User: The target is a Bet v I/major latex protein domain-containing protein from asterids: MFGRLCEEIEIKVAANEAWKIFGALELGHLAFQQLSDIIHKMEVLEGDGGAGTVIKLSLPGNTYCKEILKVVDQEKRVKIAELIEGGFLDMGFTFYQVRIEVIENAKDENSCTVKFTIEYEVKEDAAANASLVSIRPYVTMMNVGVDYLAKNKNK

The starting binder is a nanobody, numbered sequentially along its chain: EVQLVESGGGLVQAGDSLRLSCTASGRSSAILLMAWFRQAPGKEREFVSVIEWYTKDTDYADSVRGRFSISADSAKNTVYLQMNSLKPEDTAVYYCAVSRTLEKGGEYTEDLYSHWGQGTQVTVSS

Predicted structure:
């Protein structure tokens, strides 16, 4: 069973400025305090934010997951983090990734759309577990990124 | 691998100020926390101050709170420790440390920090 969740927001910031935070490792760092009820520890096991970066997240119940930044495309402003170990993969999921996109507004170069997309596949016998997939942590990350951009606009 | 270079140590008199700096360099460095620890002769290394790299949130050991101030220059990958009203008890080797890990409460312990500088000596005479 395939599933997809999406959230997007238009912001009054040029795409290249928005990408400086939404395409960077820094977004997760800024959001950590607000996600600490879900994520107890965040470790960068490999890399510095580019493609091939591996992040380990410690989760409730002494569990964990690992994700890899499969894509960090500076020209297209696309970042894809794929789950490679633990988490939903222990719950009958065969695939789970999050895509972050910063999309130019063709009619207004001083605005853009930021879009977060969760894509997953779960085994038919575990399909009930799809209800555990939530966009809420990524809405938190969107808000953190927007707040960061607003503060740096006024510096 | 990240490398840390501390500077600014020296011999001063009680009541003086010093400013330490620590610059991170290296081929691959993801910095989430930068901290200062210190080790006085015959003592274990102890936490002094920490800054979260991106939020700029800071904290201090009680023994230095109000006298020391940590700050960061993100463009230079540099953290500073402004040490005011120095006391003989502040005599120690001061170490800069960085972490690629966020964990609540862990910022006060050595185990969270993956890379350490060689240290800079601060000596405060009476």

Where do they meet?

Reply: The target site spans a helical stretch from Leu25 to Phe32, a strand from His40 to Glu46, and the loop residues Gly47 and Asp48. The binder's CDR2 faces the helix, CDR3 runs along the strand, and CDR1 touches both. All structures and binding effects here are computed, not measured in a laboratory. Each mutant is compared with the template, the best design so far.

User: Tell me if L32F with Y54V compromises binding.

Reply: It doesn't; predicted binding strengthens, and this becomes the template. In CDR1, Leu32 touches only target His29, whereas the larger Phe also reaches Met42 and Val44, plausibly covering a hydrophobic patch. In CDR2, Val54 keeps tyrosine's contacts with target Glu26 and His29 and adds Leu30. Binder Ser29 also gains a hydrogen bond to the target's Asp48 backbone.

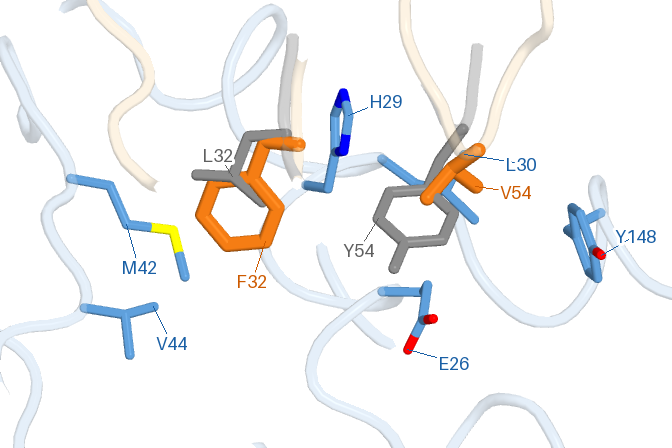
L32F and Y54V near target Glu26, His29, Leu30, Met42 and Val44, with old side chains gray, new ones orange and target residues blue. Each close-up shows one of several predicted models, with close polar atoms joined by dashes; the text goes by what most predictions agree on, which may be fewer bonds.

User: Does the E52D mutant lose affinity for the target?

Reply: No, it gains predicted affinity and is carried forward. In CDR2, Glu52 hydrogen-bonds to target His29; Asp keeps that bond and also packs against the histidine. The shorter acid probably fits this gap more snugly.

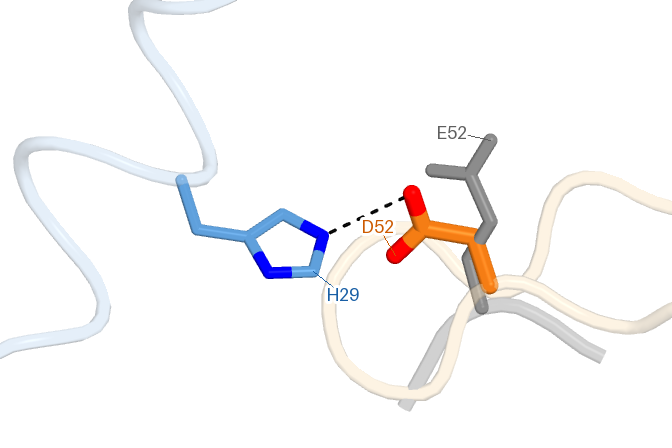
E52D beside target His29.

User: Say whether combining S29N, A30V, F32Y and L102F raises binding.

Reply: It doesn't; it sharply lowers predicted binding. Binder Asn29 loses the bond to target Asp48, and Tyr32 loses Leu25 and Met42, although Val30 adds Leu25 and Val44. In CDR3, Phe102 trades packing on target Met42 for Gln33, and Arg100 loses its backbone bond to Val44. The strand pairing seems disturbed, but no single edit can be blamed.

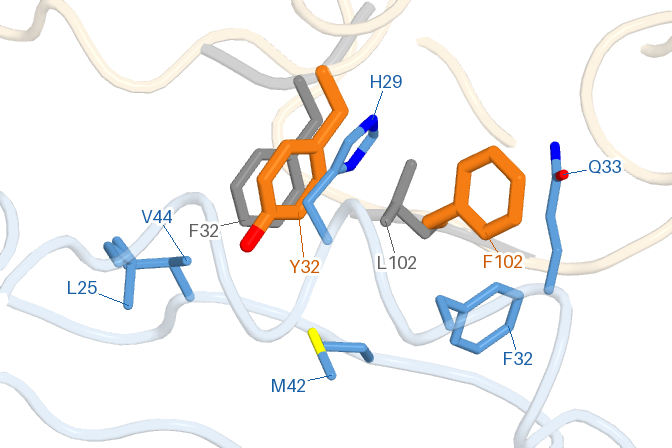
F32Y and L102F among target Leu25, His29, Phe32, Gln33, Met42 and Val44.

User: Does T101I weaken or strengthen the binder's grip?

Reply: It weakens the modelled grip. Both side chains lie against target Lys41 and Glu43, so the contacts don't explain it. Threonine's hydroxyl may suit these charged neighbors better than pure hydrocarbon.

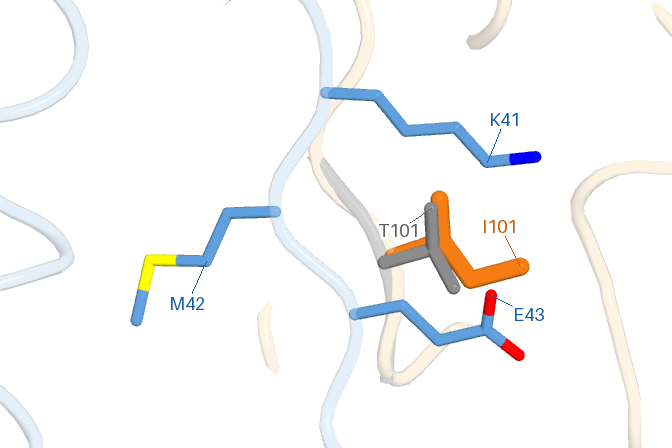
T101I beside target Lys41, Met42 and Glu43.

User: Tell me if S29Q, D52P, R100K and L102W together compromise binding.

Reply: Yes, predicted binding is badly compromised, and the binder cannot be placed reliably. In the template, these positions hydrogen-bond to target Asp48, His29, Val44 and Met42, respectively. Proline cannot reproduce the Asp52 side-chain bond, and tryptophan may crowd the space at 102, but both explanations are conjecture.

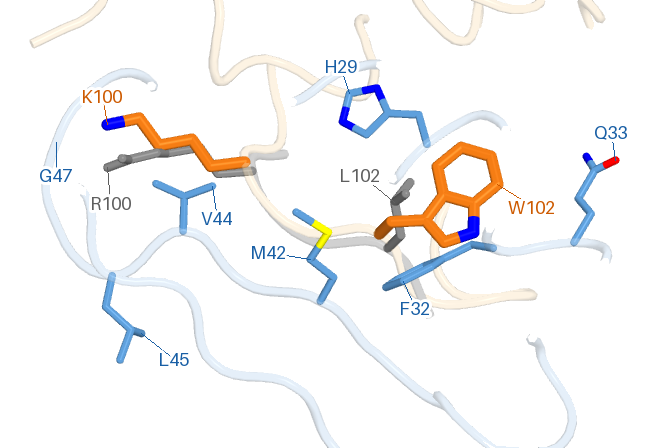
R100K and L102W near target His29, Phe32, Met42, Val44 and Gly47.

User: Does the mutant with R27K and D52E lose affinity?

Reply: Yes, predicted affinity is lost. In CDR1, Arg27 forms a salt bridge with target Asp48, which Lys only grazes despite sharing the charge. Binder Glu52 leaves target His29 to bond with Gln33. This fits the earlier preference for Asp52, though either edit could contribute.

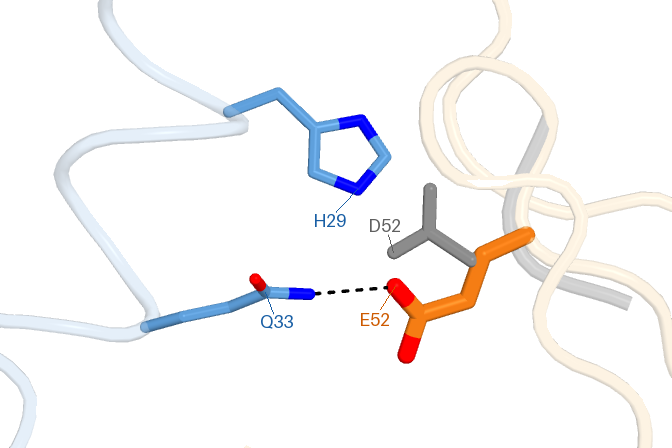
D52E with target His29 and Gln33.

User: Say whether S28T, S29R, A30S and D111E together raise binding.

Reply: They do in the prediction, giving a new template. Binder Thr28 gains a backbone bond to target Asp48, while Arg29 packs on Asp48 and bonds to it through its own backbone, replacing serine's bond. Ala30 only rests on Asp48; Ser30 adds hydrogen bonds to it and to the Gly47 backbone, and touches Val44. Binder Arg27 picks up a bond to Gly47 as Arg100 loses its own, along with its Val44 packing. Position 111 makes no lasting contact either way. The richer CDR1 network probably explains the gain, which belongs to the group.

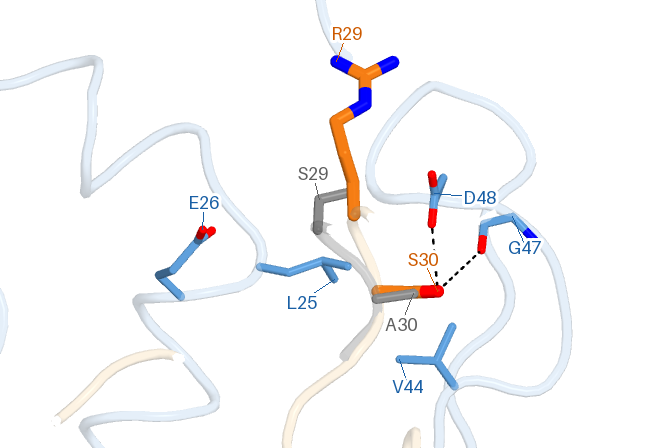
S29R and A30S near target Val44, Gly47 and Asp48.

User: Does F32L with E103K weaken or strengthen the grip?

Reply: It greatly weakens the computed grip. Binder Leu32 keeps target His29 but loses Met42 and Val44, and the Thr28 bond to Asp48 and Ser30 bond to Gly47 disappear. In CDR3, Lys103 still touches target Lys41, but puts like charges together where glutamate offered an opposite one. Both edits may hurt.

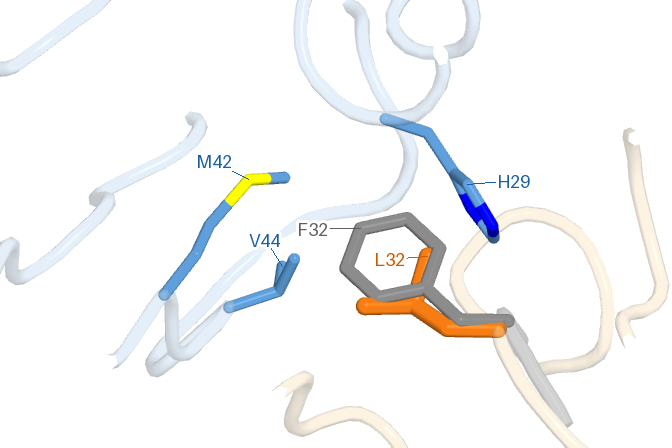
F32L facing target His29, Met42 and Val44.

User: Tell me if D52N with E103W compromises binding.

Reply: Yes, predicted binding is severely compromised. Binder Asn52 keeps the bond to target His29 but not the packing, and Trp103 still lies on Lys41. Such small contact changes hardly explain the drop; removing negative charge beside these two target residues might.

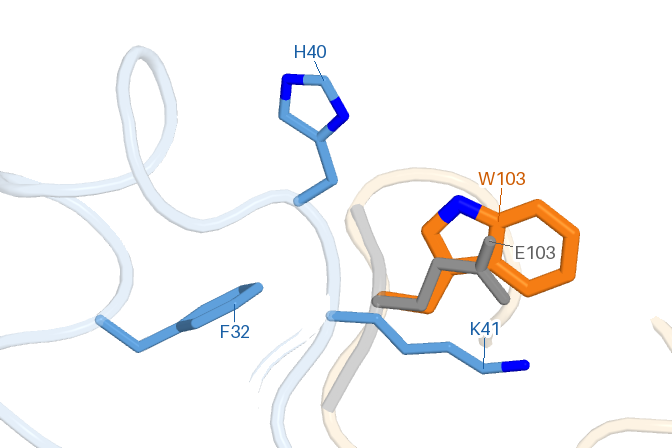
E103W near target Phe32, His40 and Lys41.

User: Does the mutant with R27G, S30T, R100T and L102F lose affinity?

Reply: Yes, much predicted affinity is lost. Binder Gly27 gives up arginine's hold on target Gly47 and Asp48, Thr30 only brushes that loop, and Thr28 and Arg29 lose their Asp48 bonds. Thr100 and Phe102 keep their backbone bonds to target Val44 and Met42, with Phe102 adding Gln33. The loss of the CDR1 network is the likeliest cause.

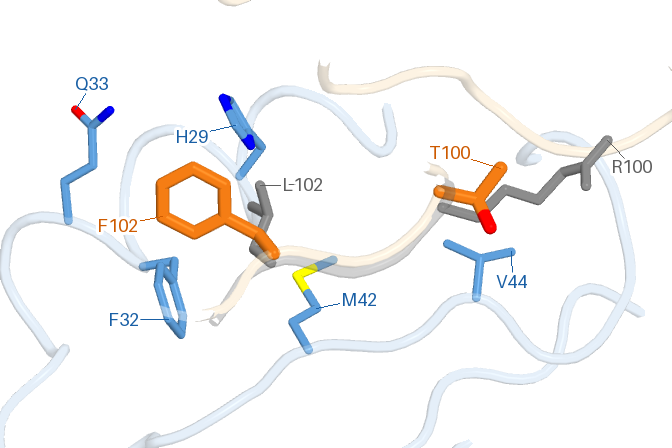
R100T and L102F near target His29, Phe32, Gln33, Met42 and Val44.

User: Say whether V54L with T55I raises binding.

Reply: It doesn't; predicted binding is about flat, so the template stays. Binder Leu54 touches target Glu26, His29 and Leu30, as valine does. Ile55 packs against Leu30, which threonine only skims. This part of CDR2 seems to tolerate larger aliphatic groups without rewarding them.

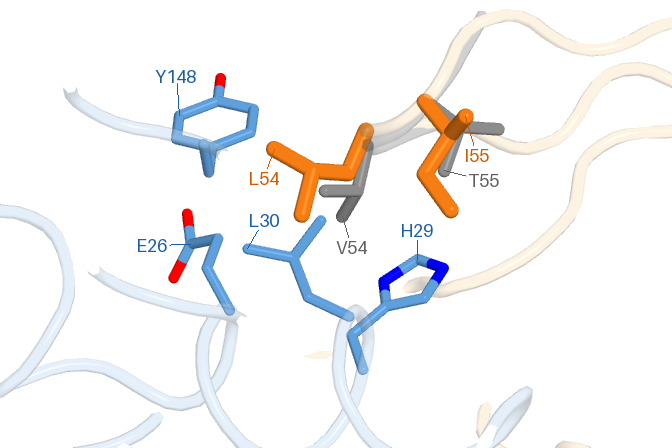
V54L and T55I beside target Glu26, His29 and Leu30.

User: Does V54Y weaken or strengthen the grip?

Reply: It weakens the modelled grip. Restoring tyrosine keeps target Glu26 and His29 but loses Leu30, and binder Thr28 loses its bond to Asp48. This isolates an edit from the first mutant and suggests that an aliphatic side chain sits better against the helix than this ring.

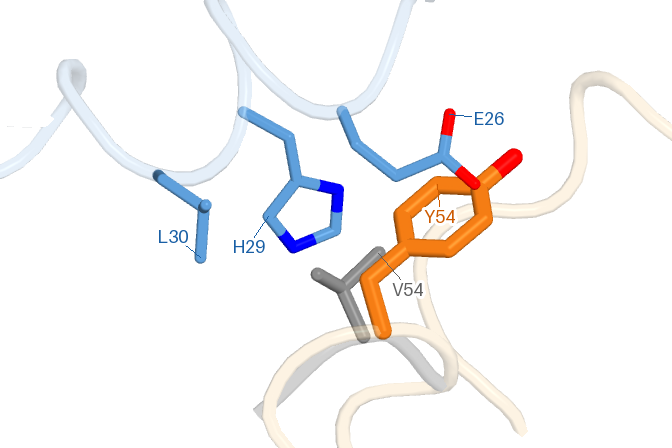
V54Y against target Glu26, His29 and Leu30.

User: Tell me if R100Y, T101P, L102V and E103D together compromise binding.

Reply: Yes, predicted binding falls steeply, and no dependable arrangement emerges. In the template, this CDR3 segment pairs its backbone with target Met42 and Val44 and packs on His29, Phe32, Lys41 and Glu43. Proline may distort the pairing and valine may underfill position 102, but the effects cannot be separated.

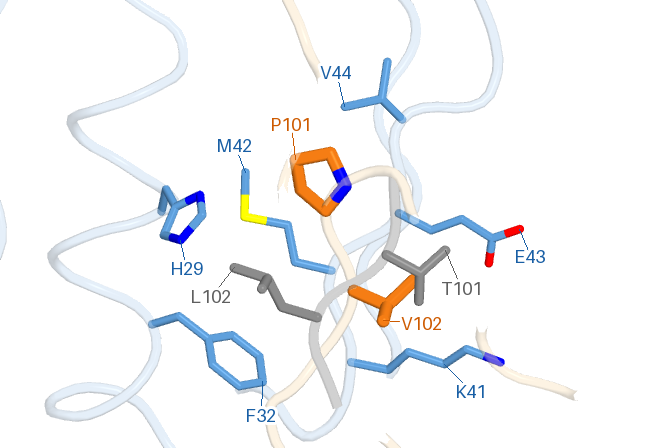
T101P and L102V, overlaid on the template's pose, near target His29, Phe32 and Lys41 to Val44.

User: Does the mutant with F32I and E103N lose affinity?

Reply: Yes, the predicted loss is large. Binder Ile32, like leucine, reaches target His29 but misses Met42 and Val44. Asn103 stays on target Lys41 without a complementary charge. Binder Leu102 gains contact with Met42, evidently not enough to compensate. Again both positions change together, so neither's share is known.

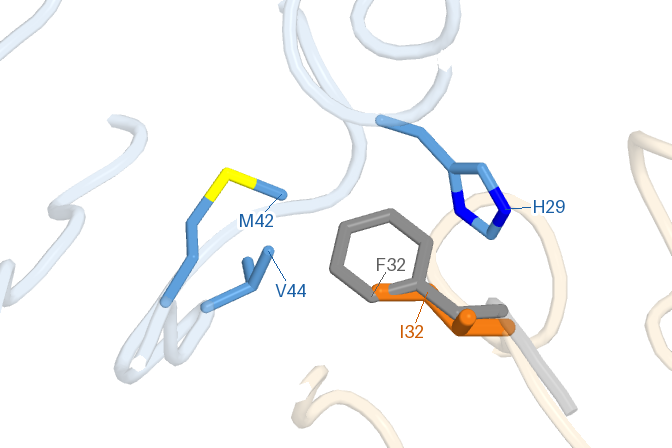
F32I facing target His29, Met42 and Val44.

User: Say whether R29M raises binding.

Reply: It doesn't; it lowers predicted binding. Binder Arg29 packs on and bonds to target Asp48, whereas Met scarcely reaches it. Arg27 and Thr28 also lose their hold on that loop, despite added CDR3 contacts with Met42, Val44 and Gly47. Arginine's positive charge may help keep CDR1 beside the acidic residue.

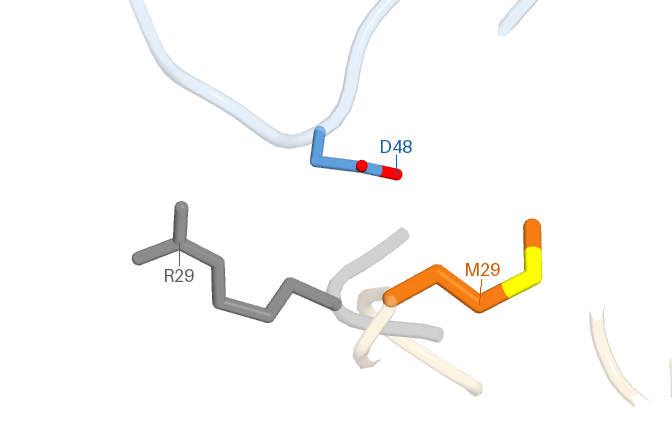
R29M beside target Asp48.

User: Which design is best overall?

Reply: The template carrying S28T, S29R, A30S, L32F, E52D, Y54V and D111E. It is predicted to bind far better than the start, with a confidently modelled interface: EVQLVESGGGLVQAGDSLRLSCTASGRTRSIFLMAWFRQAPGKEREFVSVIDWVTKDTDYADSVRGRFSISADSAKNTVYLQMNSLKPEDTAVYYCAVSRTLEKGGEYTEELYSHWGQGTQVTVSS

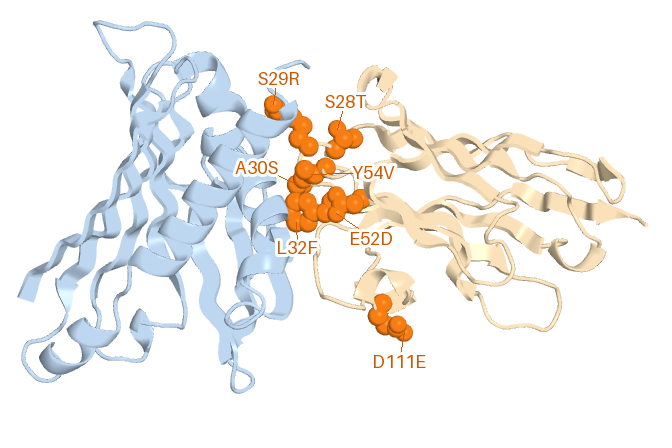
The final complex, with the target pale blue, the binder pale orange and side chains that differ from the start as orange spheres.

User: What does this target want from a binder?

Reply: The predictions favor a CDR1 that holds target Gly47 and Asp48, with arginines at 27 and 29, Thr28 and a small hydrogen-bonding Ser30. They also favor the aromatic binder Phe32 bridging target His29, Met42 and Val44. Against the helix, they prefer the short acid Asp52 at His29 and an aliphatic residue at 54 that reaches Leu30. Along the strand, they favor CDR3 backbone pairing through 100 and 102, with polar Thr101, medium-sized hydrophobic Leu102, and acidic Glu103 beside target Lys41.

Single edits argue against Met29, Glu52, Tyr54 and Ile101 in the binder. Combined edits suggest, less certainly, avoiding other side chains at 32, aromatics at 102, proline at 52 or 101, and loss of the negative charge at 103.